Nanobody replacements against a DUF7661 domain-containing protein

An aspartate on a helix of the target sat at the centre of the modelled site, where the nanobody's CDR2 met it with backbone hydrogen bonds and a salt bridge. The target was a DUF7661 domain-containing protein from Gammaproteobacteria. All structures and binding effects described here were inferred by computation, and none was measured.

Target sequence: MIRVNVFGRSMSVRRVGEEWQLFNESQTGMRSRVYEVVIPPELAEDQLLSYLDDIYHEQASAQHPEVRLESK

Starting nanobody (VHH): QVQLVESGGGMVQPGGSLRLSCAASGFSISSYIMSWVRRAPGKGPEWVSTIFRKVPFSSYADSVKGRFTISRDNAKNTLYLQMNSLKPEDTALYYCTAGSGGRNPRDISEMEYWGQGTQVTVSS

Modelled complex:
């Protein structure tokens, strides 16, 4: 499970078989699957942040200019 | 005044190659997710390939993987599609498209700007 901050939104990505799965993370630890965003199965793990930056690009702001890894 | 103009289509025998170009004006292609979509006779639109803004990654439909290559030249504001090992099934009107953001790079409904298309005909 890779935890990411997508322009201020807490999200996570995991690899299950040949699939990437994207989730919204809540402050309560509840997580919901994001089905409407497709992460190509051939995308390399080290391209995930750049890919999410591209897909969610219009959510960037001065306070959150990029997608970055989150701890825990 | 956004405009996308495709060129490079034509008639080619099976196994041949063509390179399509898409000249953009009124916007910078570096700010958009760019795609090729094709429409074969009697069929609906089919997504072909997508190139992204930042990530060095391109996505392809299974039917064209290994034969087609999408690329762009931001300085010339031009998108390209190199098509090798062409098959009769590749016969279609090929459109250049641009989308500002998308949840699914294959989702044609997220493509804001469209060219008029360039015809590719593959027959013996």
């Amino acid at each position: 499970m890779i935890r990411v901050n997508v322009f201020g939104r807490s999200m996570s990505v995991r690899r299950v078989g040949e699939e990437w799965q994207l989730f919204n993370e809540s402050q309560t630890g509840m997580r919901s699957r994001v089905y409407e965003v497709v992460i190509p199965p051939e995308l390399a793990e080290d391209q995930l942040l750049s890919y999410l930056d591209d897909i969610y690009h219009e959510q960037a702001s001065a306070q959150h200019p990029e997608v970055r890894l989150e701890s825990k | 005044q956004v405009q996308l103009v495709e060129s490079g289509g034509g008639m080619v025998q099976p196994g041949g190659s063509l390179r399509l170009s898409c000249a953009a004006s009124g916007f910078s292609i570096s700010s958009y997710i760019m795609s090729w979509v094709r429409r074969a006779p009697g069929k609906g639109p089919e997504w072909v390939s997508t190139i992204f803004r930042k990530v060095p990654f391109s996505s392809y439909a299974d039917s064209v993987k290994g034969r087609f290559t999408i690329s762009r030249d931001n300085a010339k504001n031009t998108l390209y599609l190199q098509m090798n090992s062409l098959k009769p099934e590749d016969t279609a009107l090929y459109y250049c498209t641009a989308g500002s953001g998308g949840r699914n790079p294959r989702d044609i409904s997220e493509m804001e700007y469209w060219g008029q298309g360039t015809q590719v005909t593959v027959s013996s």

Numbering is sequential along each chain and follows no antibody scheme. At the start, binder residues 52 to 57 of CDR2 lay along the target's helical stretch from Q47 to H57 and reached its loop residues P40, E42 and L43. CDR3 contacted target E36, V37 and V38 in a loop, and the helical E58.

The first design carried R53→E in CDR2, and predicted binding was weaker than for the starting nanobody. The arginine had formed a salt bridge and hydrogen bonds with target D54 and rested against target H57. The glutamate version could not be placed reliably on the target. Reversing the charge probably turned attraction to D54 into repulsion, and the starting nanobody remained the running best.

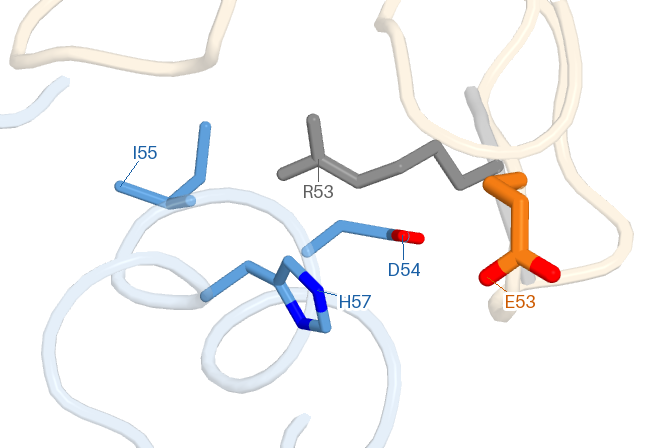
R53→E beside target D54, I55 and H57, with the old side chain in gray, the new one in orange and target residues in blue. Dashes in these pictures mark polar contacts in a single prediction; the discussion ignores those that don't recur across predictions.

S100→G in CDR3 was predicted to be neutral. The serine's hydrogen bond to target E58 disappeared, and glycine made no lasting contact. Elsewhere, binder I33 came against target D54, while binder R53 gained a salt bridge to target D53 and lost its hydrogen bond to the D54 backbone. These shifts may have balanced out, or the serine may have contributed little. The replacement was not kept.

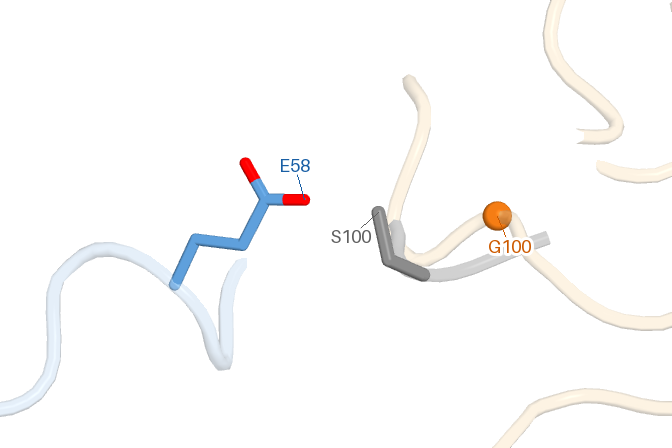
S100→G shown with target E58.

With G102→D, also in CDR3, predicted binding was essentially unchanged. The glycine had only grazed target I55. The aspartate put a negative charge near target E58, while binder R53 gained a hydrogen bond to target H57. Any repulsion was apparently mild or offset, and the running best kept its glycine.

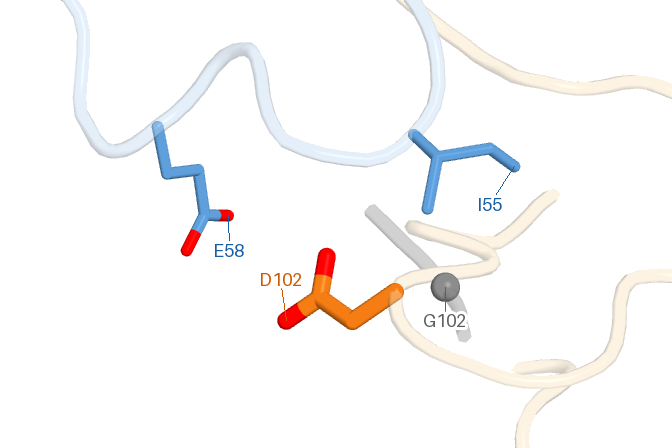
G102→D shown with target I55 and E58.

The CDR2 replacement F57→I lowered predicted affinity. The phenylalanine had lain against target P40, E42 and L43, and the isoleucine design gave no dependable model of the complex. Isoleucine is hydrophobic too, so the loss suggested that this loop surface suited the reach or flat face of a ring. F57 stayed.

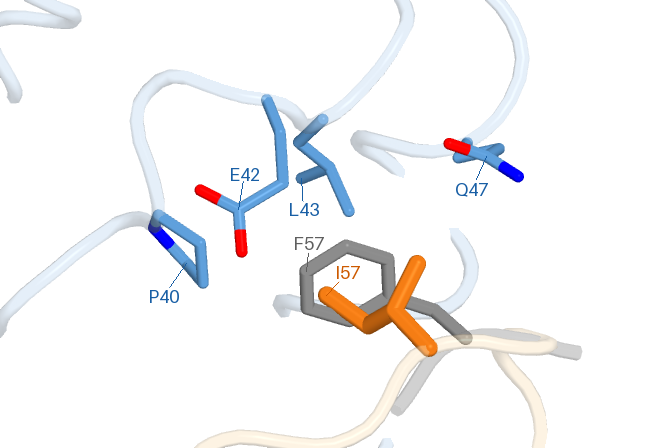
F57→I shown with target P40, E42, L43 and Q47.

The next design combined F52→I in CDR2 with S100→G and R103→Y in CDR3, and predicted binding was much weaker. In the running best, F52 touched target Y51, S100 hydrogen bonded to target E58, and R103 lay along target E36 and V37 while pairing backbones with V38. The new contacts could not be established. Because S100→G alone had been neutral, suspicion fell on the other replacements or on the combination, but this design could not separate them. None was carried forward.

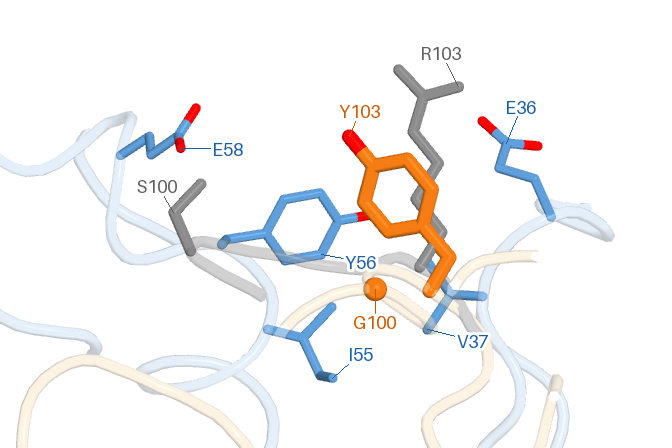
R103→Y and S100→G shown with target E36, V37, I55, Y56 and E58.

Together, R53→N and K54→Y in CDR2 and N104→W in CDR3 were predicted to be deleterious. Binder R53 and K54 had formed salt bridges with target D54 and D53, respectively, and binder N104 had touched target V38. No trustworthy arrangement of the new complex emerged. Removing positive charges opposite these aspartates was a plausible cause, although the bulky tryptophan could also have interfered. The set was dropped.

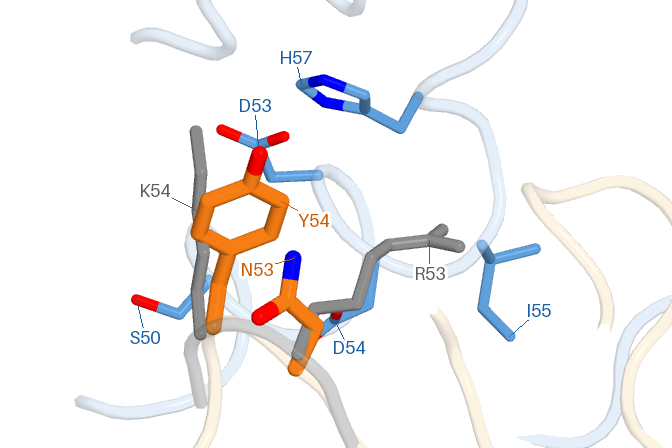
K54→Y and R53→N shown with target S50, D53, D54, I55 and H57.

S58→A in CDR2 left predicted affinity about level. Neither serine nor alanine made a persistent contact with the target, which fitted the indifference to losing a hydroxyl group. A backbone hydrogen bond appeared between binder G102 and target I55 without evident benefit, and the starting nanobody was still the running best.

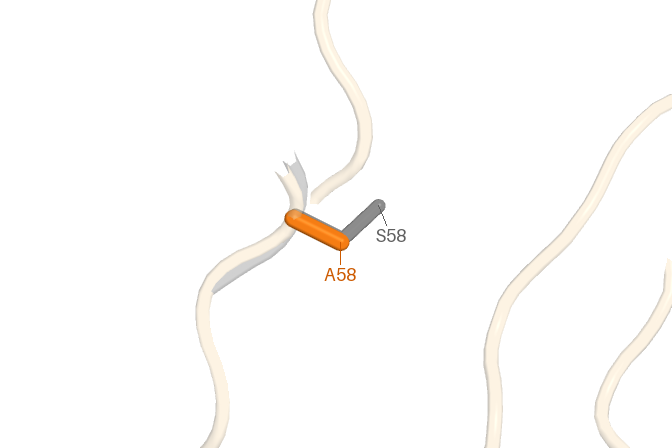
S58→A, with no target residue near enough to be drawn.

Predicted binding was greatly reduced by F52→T alone. The phenylalanine had rested against target Y51, and with threonine the binder's position became uncertain. A small, polar side chain probably could not replace the contact between aromatic residues. The result also made F52→I a plausible contributor to the earlier large loss, although that replacement was never isolated. F52 was retained.

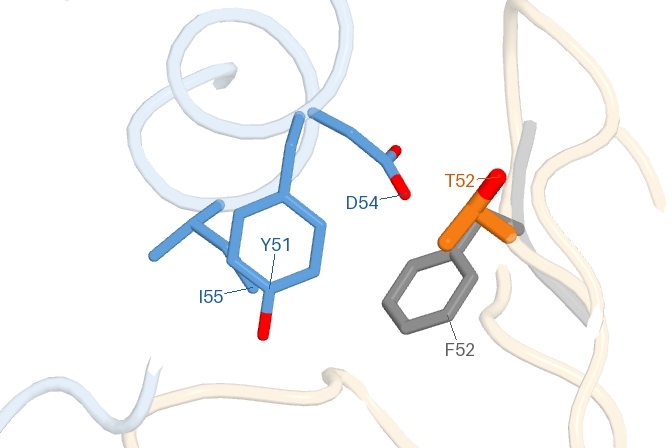
F52→T shown with target Y51, D54 and I55.

For G102→L in CDR3, predicted binding was stronger. Like the glycine, the leucine only brushed target I55. Binder R53 lost a backbone hydrogen bond to target D54, and binder E112 came near the like-charged target E58, so the contacts did not explain the gain. Leucine might have restricted a flexible loop, though aspartate here had brought no benefit, so removing glycine was not enough by itself. This design became the running best.

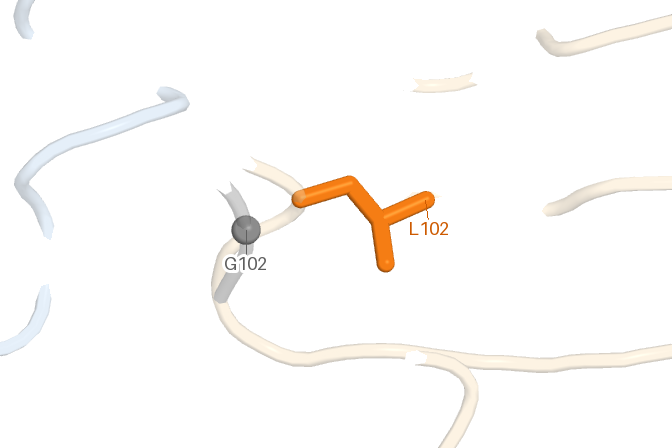
G102→L, with no target residue within drawing distance.

On that background, R103→M in CDR3 was predicted to be neutral. Methionine reproduced the arginine's contacts with target E36 and V37 and kept the backbone hydrogen bond with target V38. The positive charge therefore seemed dispensable at this stage, despite the acidic E36 nearby. The running best kept R103.

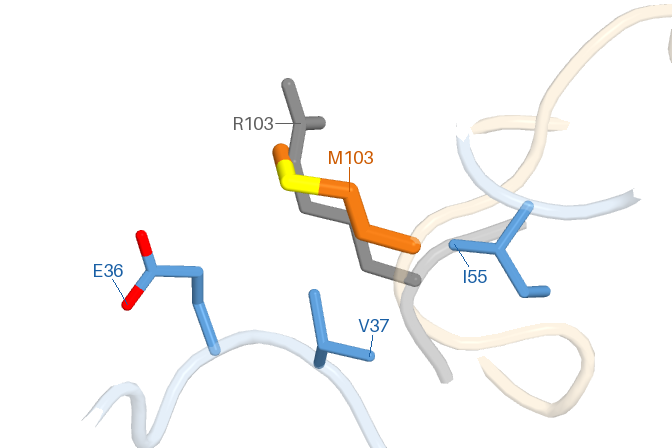
R103→M shown with target E36, V37 and I55.

A design with F57→L in CDR2 and both S100→R and G101→R in CDR3 had lower predicted affinity. Beforehand, F57 had covered target P40, E42 and L43, S100 had hydrogen bonded to target E58, and G101 had lightly touched target D54 and I55. The new complex was too uncertain to read. Loss of the ring was a candidate cause, given F57→I, but the adjacent arginines might also have crowded or repelled each other. The combination was set aside.

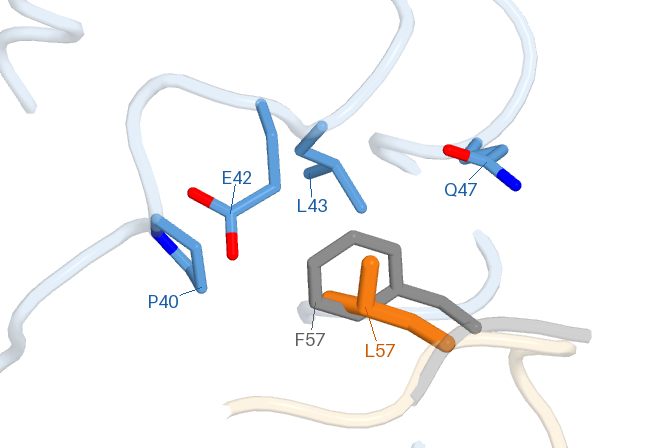
F57→L shown with target P40, E42, L43 and Q47.

R103→N made no appreciable difference to predicted binding. The shorter, polar asparagine still touched target E36 and V37 and paired its backbone with V38. Since arginine, methionine and asparagine all behaved alike, this position probably worked largely through its main chain. That tolerance could not be assumed for tyrosine, which had appeared only in a combination. The running best did not change.

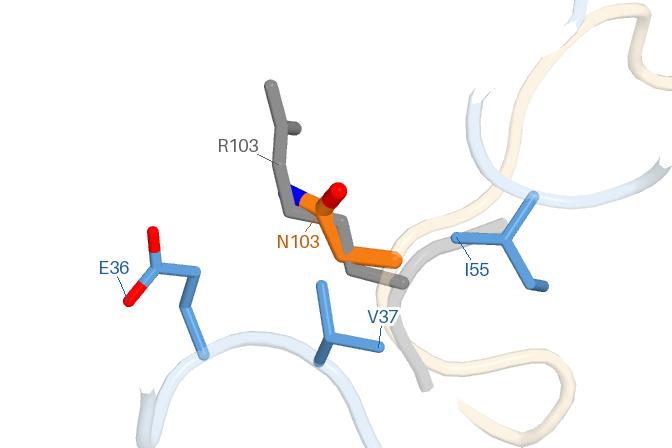
R103→N shown with target E36, V37 and I55.

Made on its own, F57→L weakened predicted binding. No reliable model showed whether leucine could reach target P40, E42 and L43 as the ring had. Both leucine and isoleucine had now fallen short, which supported a need for aromatic shape or size beyond simple hydrophobicity. This replacement could have accounted for the loss in the combined design, and it was discarded.

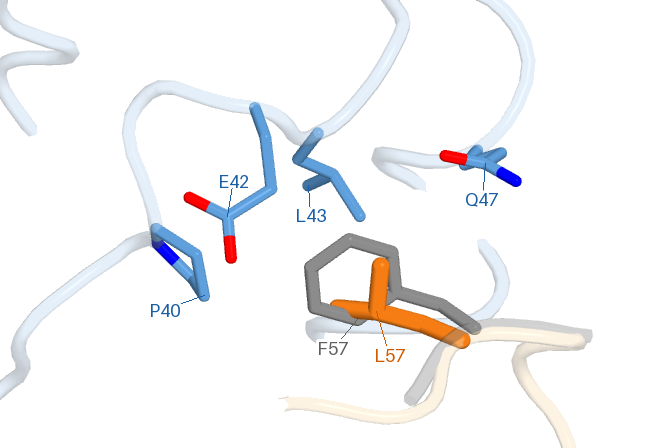
F57→L beside target P40, E42, L43 and Q47.

Made on its own, G101→R raised predicted affinity. Where glycine had skimmed target D54 and I55, arginine lay against target E58 and formed a salt bridge with it. CDR2 shifted too: F52 gained contact with target I55, V55 gained contact with target D54, and R53 recovered its backbone hydrogen bond to D54. In exchange, binder S100 lost its hydrogen bond to target E58, K54 its close contact with target D53, and R103 its contact with target E36. The new charge pair and the CDR2 contacts probably outweighed those losses, a benefit that the earlier combination had apparently masked. The running best now carried R101 and L102.

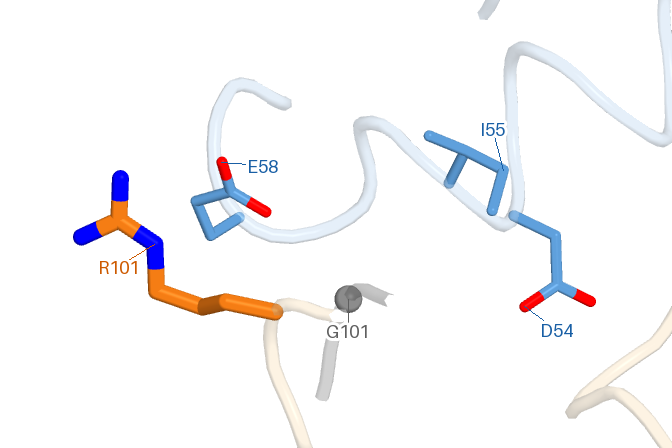
G101→R shown with target D54, I55 and E58.

R101→S, at the same position, was predicted to be strongly deleterious. Serine made only glancing contact with target I55 and E58, and the salt bridge was gone. Binder F52 and V55 gave up their added contacts, and binder R103 lost a hydrogen bond to the backbone of target I55. Contacts of binder K54 with target D53 and binder R103 with target E36 returned but evidently did not compensate. With both glycine and serine behind arginine, a long, positive side chain appeared to matter here, and R101 stayed.

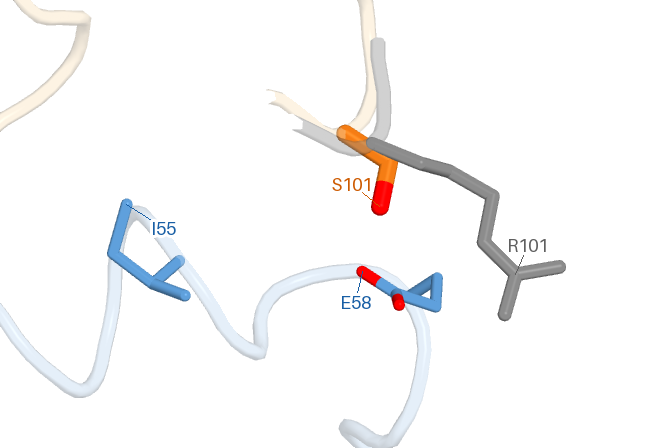
R101→S shown with target I55 and E58.

With I29→F in CDR1, P56→D in CDR2 and G99→A in CDR3, predicted binding was improved. Binder positions 29 and 99 had no sustained target contact before or after, and D56 kept the backbone hydrogen bond to target Q47 that proline had made. The new contacts arose elsewhere, as binder F57 reached target Y51 and framework K65 formed a salt bridge with target E42. The replacements may have adjusted the loops or the seating of the nanobody, but none could be credited individually. All three were carried forward.

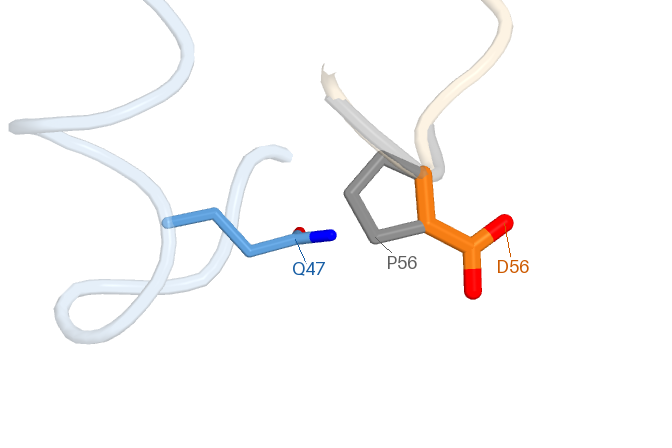
P56→D shown with target Q47.

That design was the best overall, and its predicted binding was much stronger than that of the starting nanobody. It carried I29→F, P56→D, G99→A, G101→R and G102→L.

Final sequence: QVQLVESGGGMVQPGGSLRLSCAASGFSFSSYIMSWVRRAPGKGPEWVSTIFRKVDFSSYADSVKGRFTISRDNAKNTLYLQMNSLKPEDTALYYCTAASRLRNPRDISEMEYWGQGTQVTVSS

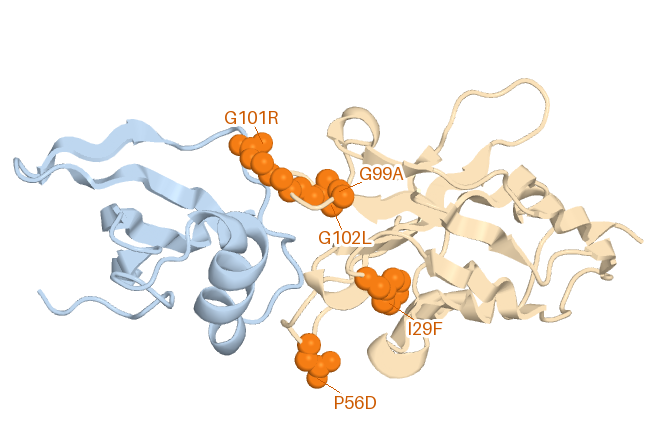
The whole final complex, with the target in pale blue, the binder in pale orange and side chains that differ from the start as orange spheres.

Against this target, the predictions favored aromatic contacts combined with well-placed positive charges. Binder F52 met target Y51 and I55, while binder F57 covered target P40, E42, L43 and Y51. Arginine was preferred at binder position 53, opposite target D54, and at 101, opposite target E58, with binder K65 adding a salt bridge to target E42. Backbone hydrogen bonds tied CDR2 to target D54 and Q47, and binder position 103 to target V38. Leucine at 102 and the set of F29, D56 and A99 were favored for less clear reasons. Binder positions 58, 100 and 103 tolerated the single replacements tried, although in the final model R103 also touched target Y56 and formed a salt bridge with target E58, so its earlier tolerance may not carry over. The predictions argued against smaller, nonaromatic side chains at binder positions 52 and 57, a negative charge at 53, and a small, uncharged residue at 101.